# Sequence changes in a minibinder against a helix-turn-helix domain-containing protein

The target is a helix-turn-helix domain-containing protein, or one domain of it: MDIDLQNKIFAITTQSELGRKFGKRPQTISVWFKNHVPAECVFSMAKALEWEVTPHELRPDLYLNPIDGIPADKQNTI

The starting binder is: QTLPEKISKKYARKILKKIEENGDRVDAEVLQLADEVEAFLKEVKGDPDMPEELFFQMQSFVNALRNPEVPISSIKEMGEAILKFGQ

The predicted pose of the binder on its target:
Amino acid sequence: MDIDLQNKIFAITTQSELGRKFGKRPQTISVWFKNHVPAECVFSMAKALEWEVTPHELRPDLYLNPIDGIPADKQNTI
Amino acid sequence: QTLPEKISKKYARKILKKIEENGDRVDAEVLQLADEVEAFLKEVKGDPDMPEELFFQMQSFVNALRNPEVPISSIKEMGEAILKFGQ
Repeated sequence: MDIDLQNKIFAITTQSELGRKFGKRPQTISVWFKNHVPAECVFSMAKALEWEVTPHELRPDLYLNPIDGIPADKQNTI
Repeated sequence: QTLPEKISKKYARKILKKIEENGDRVDAEVLQLADEVEAFLKEVKGDPDMPEELFFQMQSFVNALRNPEVPISSIKEMGEAILKFGQ
């Protein structure tokens, strides 16, 4: 996960908060930041980040369209 | 586990099995299955028994199957994520 993405995520939340939300140990969350968010966790991560970080931003190799995975009601919200 | 959840996982298993049988390739039979998934998603759009996350995962899976720029490893990862839904 590149540093610009990490900085964007850590402006919103912490590894401890993510660990509690996903029911994962901190070292599991740390591995995600060293590598990537697992595909099964991308939607939950984007939701936890209040869609300020999108599925496309989290995993551009899986979600090629910039609006992929954003709920329709969030795509039009200001 | 709802009926739409069961159907979604059945499609994911079928698609992944067919890809493996074809030597890790998306062929015409896999693309026909992707068309069936798209029709299914249209029928369950907004259905309270179809979880929003699973709907997203299934729609993104169809998009990836239809895009030759998506590596087969990414397609397999997306299918496996669908199978893990609700665990």

All statements about binding derive from predicted interfaces, so structures and rankings alike are computed, not measured.

(1) The variant with E77D and A81V ranks lower than the starting binder, which serves as the reference. In the reference's helix 4, E77 forms a salt bridge with target R59, and A81 rests against target A39 and E40. A shorter acid may reach R59 poorly and valine may crowd its neighbors, but the variant cannot be placed reliably enough to check.

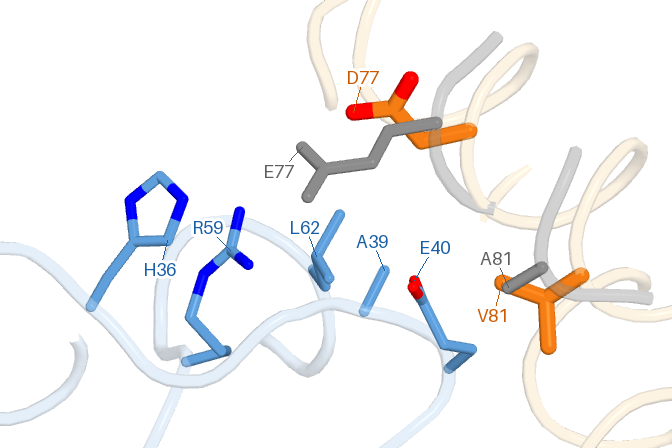
Binder changes E77D and A81V near target A39, E40 and R59, with old side chains gray, new ones orange and target residues blue. Dashes in these pictures mark polar contacts in a single prediction; the text goes by what most predictions agree on, which may be fewer bonds.

(2) With S60D and S74V, the binder ranks far lower. Its original S60, in helix 3, contacts target Y63, while S74, in helix 4, grazes target D61 and L62. The new binding geometry is uncertain, although burying a charge beside an aromatic ring could be costly.

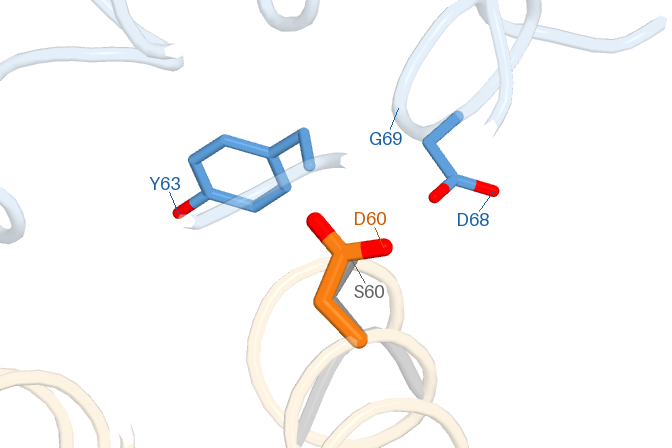
Binder S60D, overlaid on the reference pose, near target Y63, D68 and G69.

(3) E52K and E53Q together rank far lower. Both glutamates lie in the binder's helix 3, against target F43. The changes remove two negative charges and add a positive one, but no dependable complex emerges to show which matters.

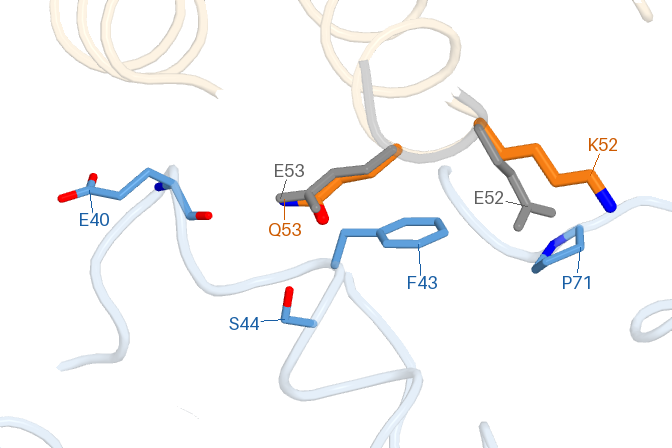
Binder E52K and E53Q, overlaid on the reference pose, near target F43 and P71.

(4) The S74M and E77P variant ranks far lower and has no well-defined placement. Methionine adds bulk beside target D61 and L62, and proline removes the acid that pairs with target R59. Lacking a backbone amide hydrogen, proline may also distort the binder's helix 4.

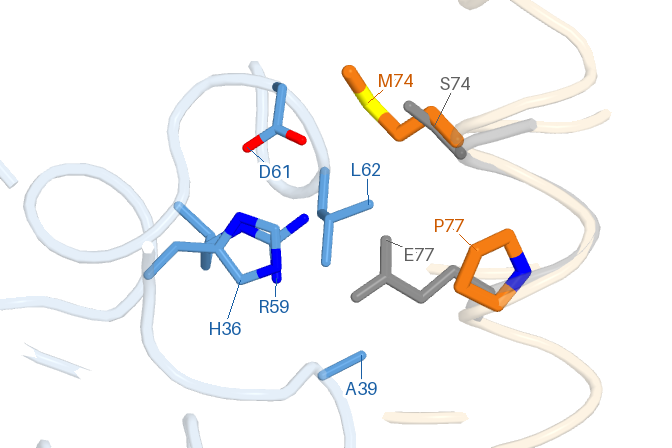
Binder S74M and E77P, overlaid on the reference pose, near target R59, D61 and L62.

(5) Combining E77Q with K84N lowers the ranking. Binder Q77 hydrogen-bonds to target R59 in place of the salt bridge and touches target L62. Farther along helix 4, N84 loses the lysine's salt bridge to target E40 and finds no stable partner. Removing two charge pairs plausibly explains the decline, though their shares cannot be separated.

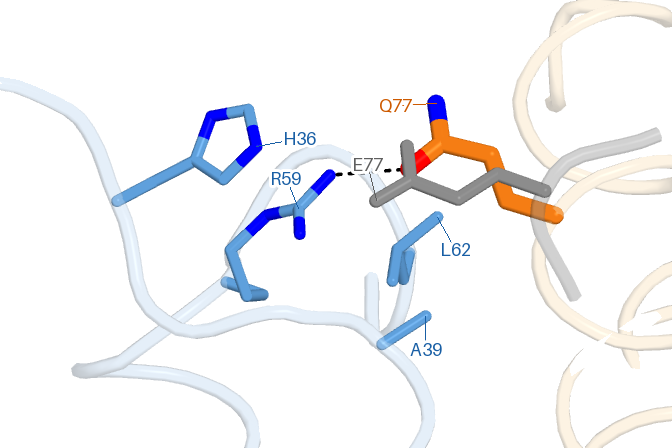
Binder E77Q beside target A39, R59 and L62.

(6) The variant carrying F56L and V70S ranks higher and becomes the reference. In helix 3, binder L56 keeps the phenylalanine's contacts with target F43 and G69 but trades target P55, Y63 and D68 for W51 and P71. Binder loop residue S70 only brushes target L64, which valine had rested against. The binder shifts: its E52 leaves target F43, its Q57 and S60 reach that ring, and its E53 forms a salt bridge with target K47. The smaller leucine may let the helix seat better, but V70S could also contribute.

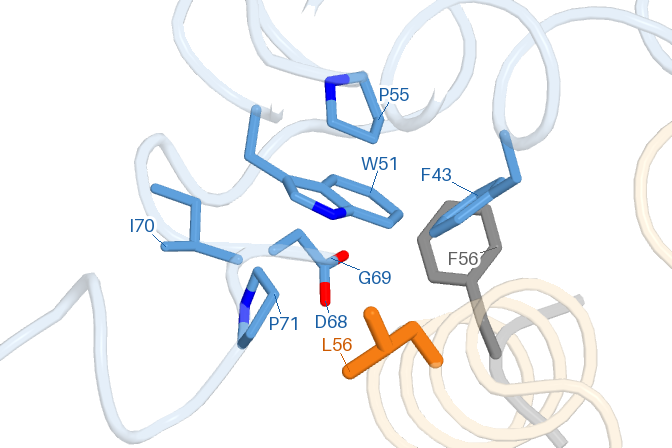
Binder F56L among target F43, W51, G69 and P71.

(7) E53Q with E69D ranks far lower than the new reference. Glutamine cannot keep the salt bridge from binder E53 to target K47, whereas binder loop residue E69 had only marginal contact with target L64. The modelled complex is too uncertain to assign the loss to either change.

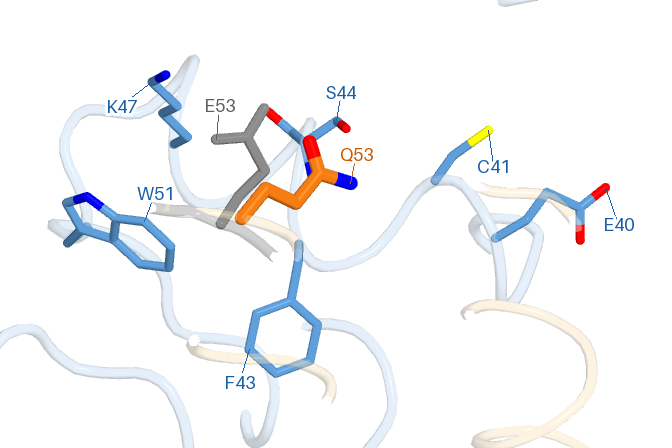
Binder E53Q, overlaid on the reference pose, near target F43, K47 and W51.

(8) Q1S and S60A raise the ranking, and both are carried forward. Binder residue 1 makes no lasting target contact in either form. Binder A60 gives up the serine's hydrogen bond to target D68 but sits against that residue as well as target F43 and Y63. A small nonpolar side chain probably suits this aromatic patch, although S60A is not tested alone.

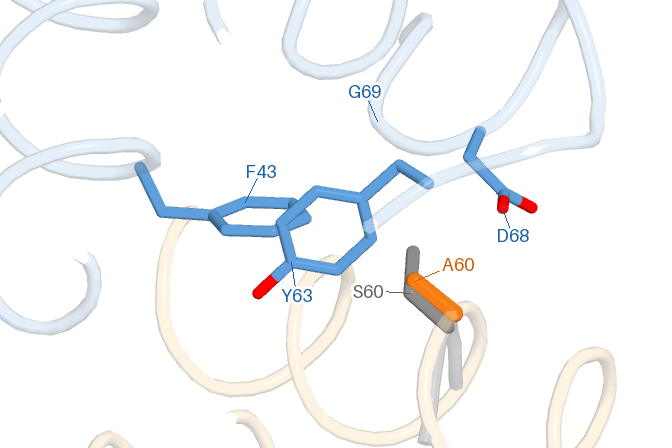
Binder S60A beside target F43, Y63 and D68.

(9) The binder with L56Y and A81Y ranks far lower. Its Y56 leaves target W51, touches target I70 and hydrogen-bonds to the backbone of target A72, while its Y81 keeps target E40 but loses A39. The bridge from binder E53 to target K47 and the contact of binder Q57 with target F43 also disappear. One or both rings may be too bulky for a close fit.

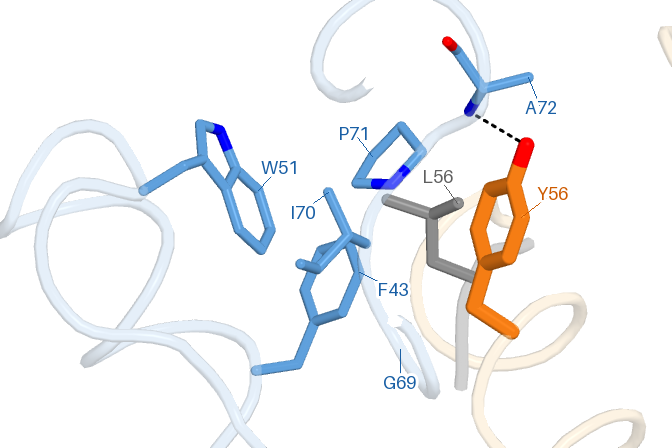
Binder L56Y near target F43, W51, P71 and A72.

(10) Introducing E53F and A60L drops the variant far below the reference. Binder F53 adds a contact with target S44 but forfeits the salt bridge to K47, and binder L60 additionally reaches target G69. Meanwhile, binder L56 loses target W51, G69 and P71, suggesting that the larger side chains gain contact at a neighbor's expense.

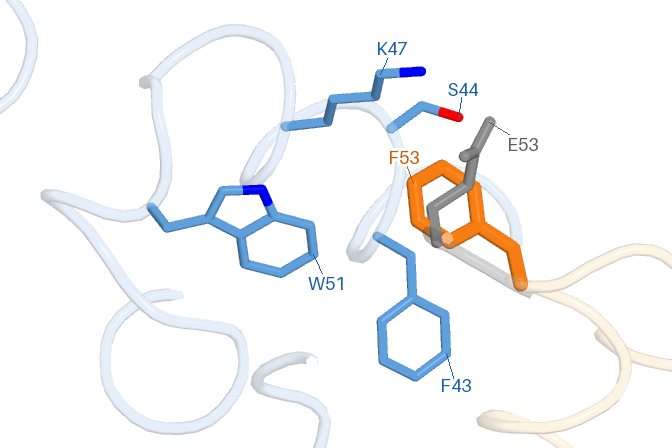
Binder E53F beside target F43, S44, K47 and W51.

(11) E53Q paired with A60M ranks about level with the reference, which is retained. Binder Q53 keeps only target F43, losing K47 and W51, while binder M60 leaves F43 but stays on target Y63 and D68. A salt bridge from binder K84 to target E40 returns and may offset these losses. Neither a neutral residue 53 nor a long residue 60 is therefore necessarily harmful.

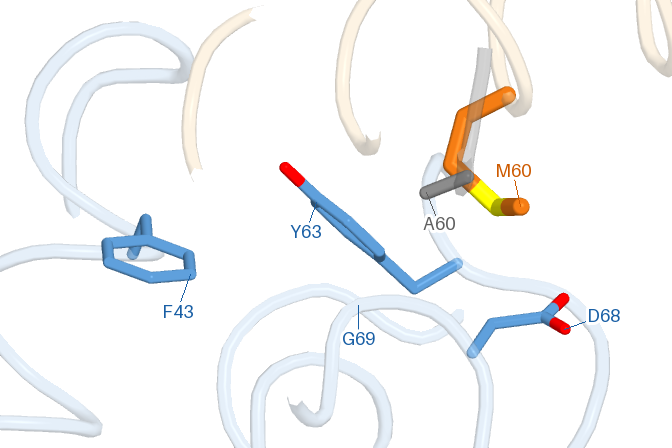
Binder A60M near target F43, Y63 and D68.

(12) The A60V and S74D variant ranks far lower. Binder V60 retains target Y63 but loses F43 and D68. Binder D74 gives up the serine's hydrogen bond to the backbone of target D61 and puts a negative charge near that acid. Repulsion and the poor fit of a beta-branched valine in a helix are both plausible causes.

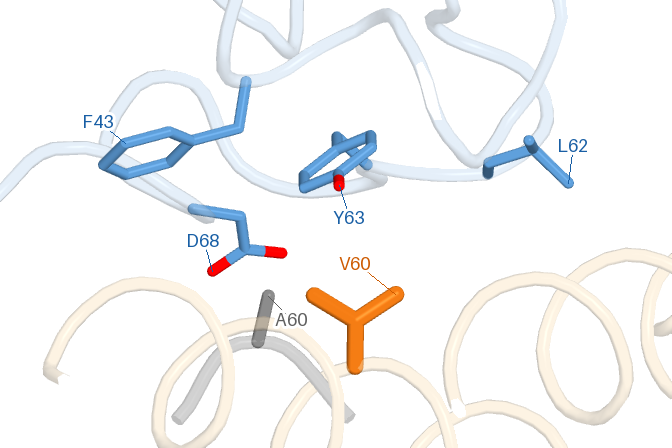
Binder A60V near target F43, Y63 and D68.

(13) With E52G and Q57S, the ranking is far lower. Binder E52 had only skimmed target W51 and P71, and S57 still meets target F43, so the direct losses look small. However, binder E53 loses both its contact with target F43 and its bridge to K47. Glycine may loosen this part of helix 3, though the contacts do not fully explain so large a fall.

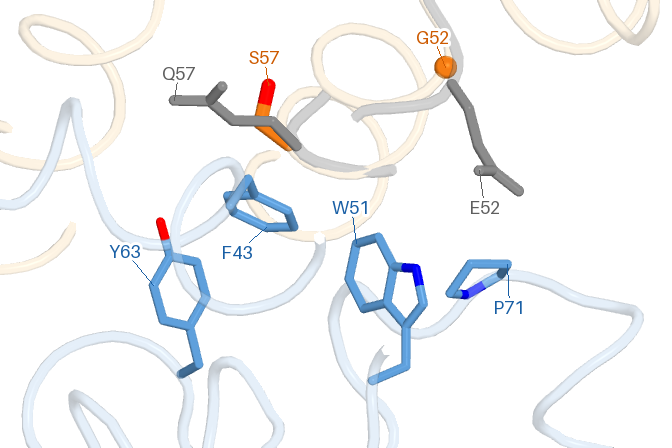
Binder E52G and Q57S near target F43, W51 and P71.

(14) E53K and S74R yield a variant that ranks far lower. Lysine puts a positive charge where glutamate paired with target K47, and arginine replaces a small serine bonded to the backbone of target D61. Repulsion or crowding could be responsible, but there is no trustworthy arrangement to inspect.

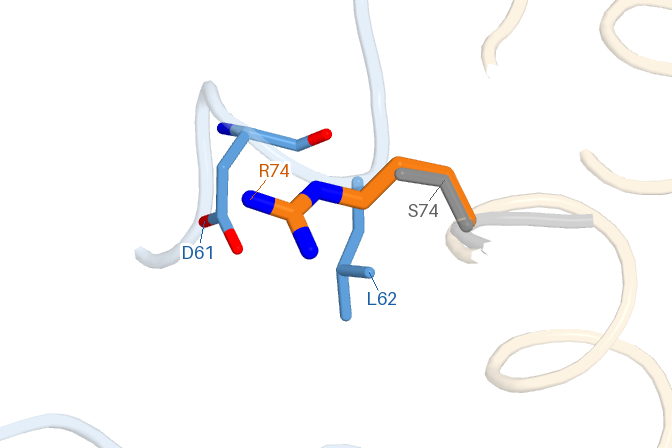
Binder S74R, overlaid on the reference pose, near target D61 and L62.

(15) The variant with L3R and A64L ranks far higher and replaces the reference. Binder residue 3, in helix 1, has no persistent target contact before or after. In helix 3, where alanine made no stable contact, binder L64 now meets target L62 and L64. Binder L56 gains target I70 but loses W51, and the bridge from binder E53 to target K47 is lost, so that bridge appears dispensable. The new leucine cluster is the likeliest source of the gain, although the two changes are not separated.

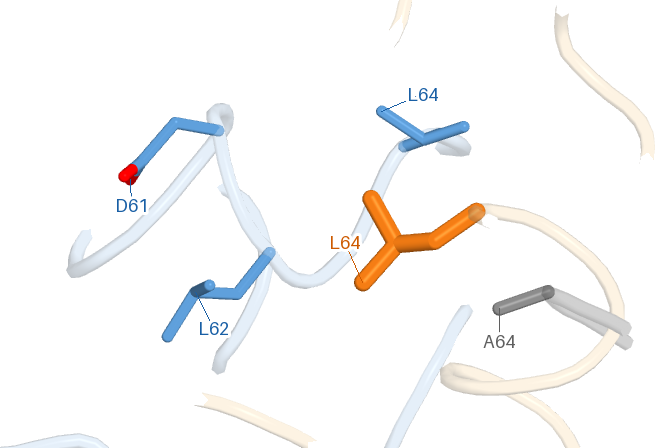
Binder A64L beside target D61, L62 and L64.

(16) L64F with E77A ranks far lower. Binder F64 extends the leucine's contacts to target D61 and Y63, while binder A77 loses the salt bridge to target R59 and scarcely reaches A39 and L62. Either the ring fits poorly despite its wider reach, or it cannot make up for the loss in helix 4.

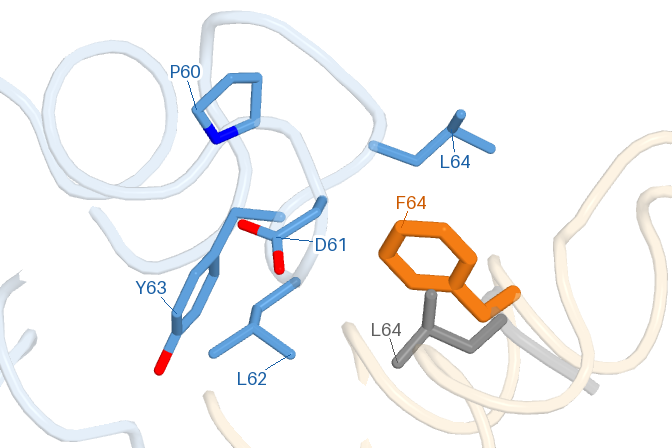
Binder L64F against target D61, L62, Y63 and L64.

(17) S74P and E77N leave the ranking essentially unchanged and are not adopted. Binder P74 leans on target D61 instead of hydrogen-bonding to its backbone, and binder N77 makes only glancing contact with target A39, R59 and L62. The salt bridge to R59 is thus not essential here, perhaps because proline compensates.

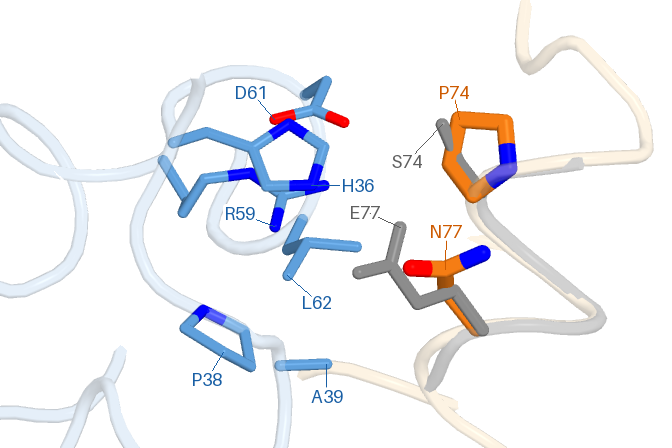
Binder S74P and E77N near target A39, R59, D61 and L62.

(18) The binder bearing E77R and A81G ranks far lower. Its R77 pairs with target E40 instead of R59, and its G81 loses the alanine's contacts with target A39 and E40. The binder moves, with its L56 leaving target G69 for D68. Charge reversal may pull it into a poorer position, and glycine may weaken helix 4.

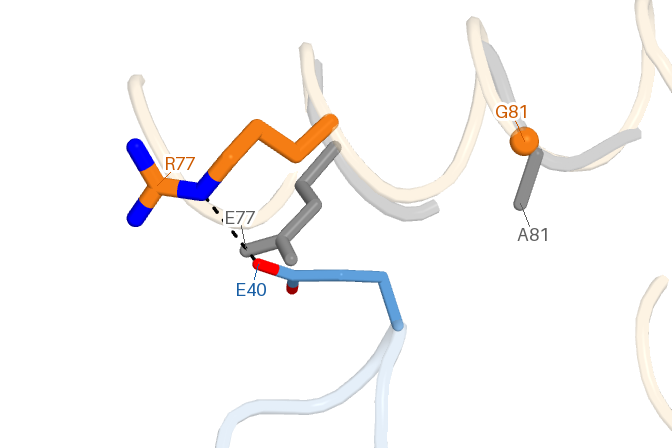
Binder E77R and A81G near target E40, with the reference binder overlaid on the new pose.

(19) E53D and L64I rank on a par with the reference, which stays in place. Binder D53 still contacts target F43, and binder I64 still meets target L62 and L64. Preserving charge at one position and aliphatic bulk at the other probably explains the tolerance.

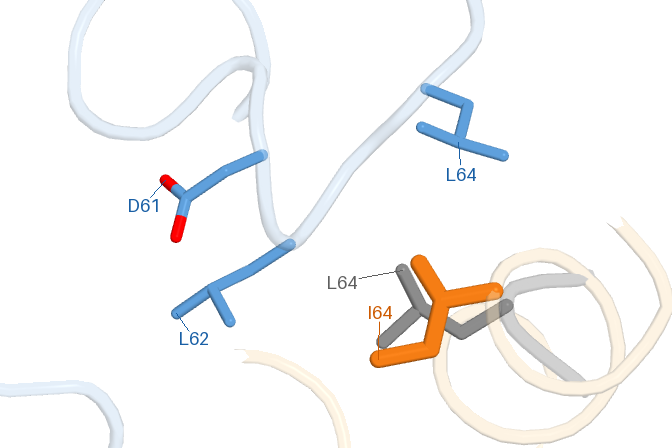
Binder L64I beside target D61, L62 and L64.

The best design overall is variant 15, which carries Q1S, L3R, F56L, S60A, A64L and V70S and ranks far higher than the starting binder: STRPEKISKKYARKILKKIEENGDRVDAEVLQLADEVEAFLKEVKGDPDMPEELFLQMQAFVNLLRNPESPISSIKEMGEAILKFGQ

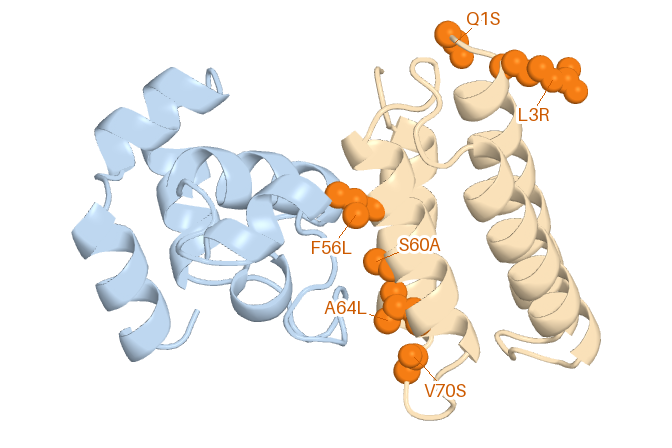
The final complex, with the target pale blue, the binder pale orange and side chains that differ from the start as orange spheres.

The predictions favor a binder whose helix 3 presents nonpolar side chains of modest size. These are leucine at 56 against target F43 and G69 through P71, alanine at 60 against target Y63, and leucine or isoleucine at 64 against target L62 and L64. From helix 4, binder M78 joins this patch at target L62 and Y63, and A81 fits against target A39 and E40. Polar contacts surround it: binder N63 with target D68, S74 with the backbone of target D61, E77 with target R59, and K84 with target E40. There is some latitude, since the binder pairs Q53 with M60, P74 with N77, and D53 with I64 each hold their rank.

Because changes come in pairs, what to avoid is less certain for any single position. The predictions disfavor binders that add aromatic bulk at 53, 56, 64 or 81, aspartate at 60 or 74, positive charge at 52, 53, 74 or 77, glycine at 52 or 81, or proline at 77. Overall, they favor compact aliphatic packing from intact helices, with bordering charges that complement the target's.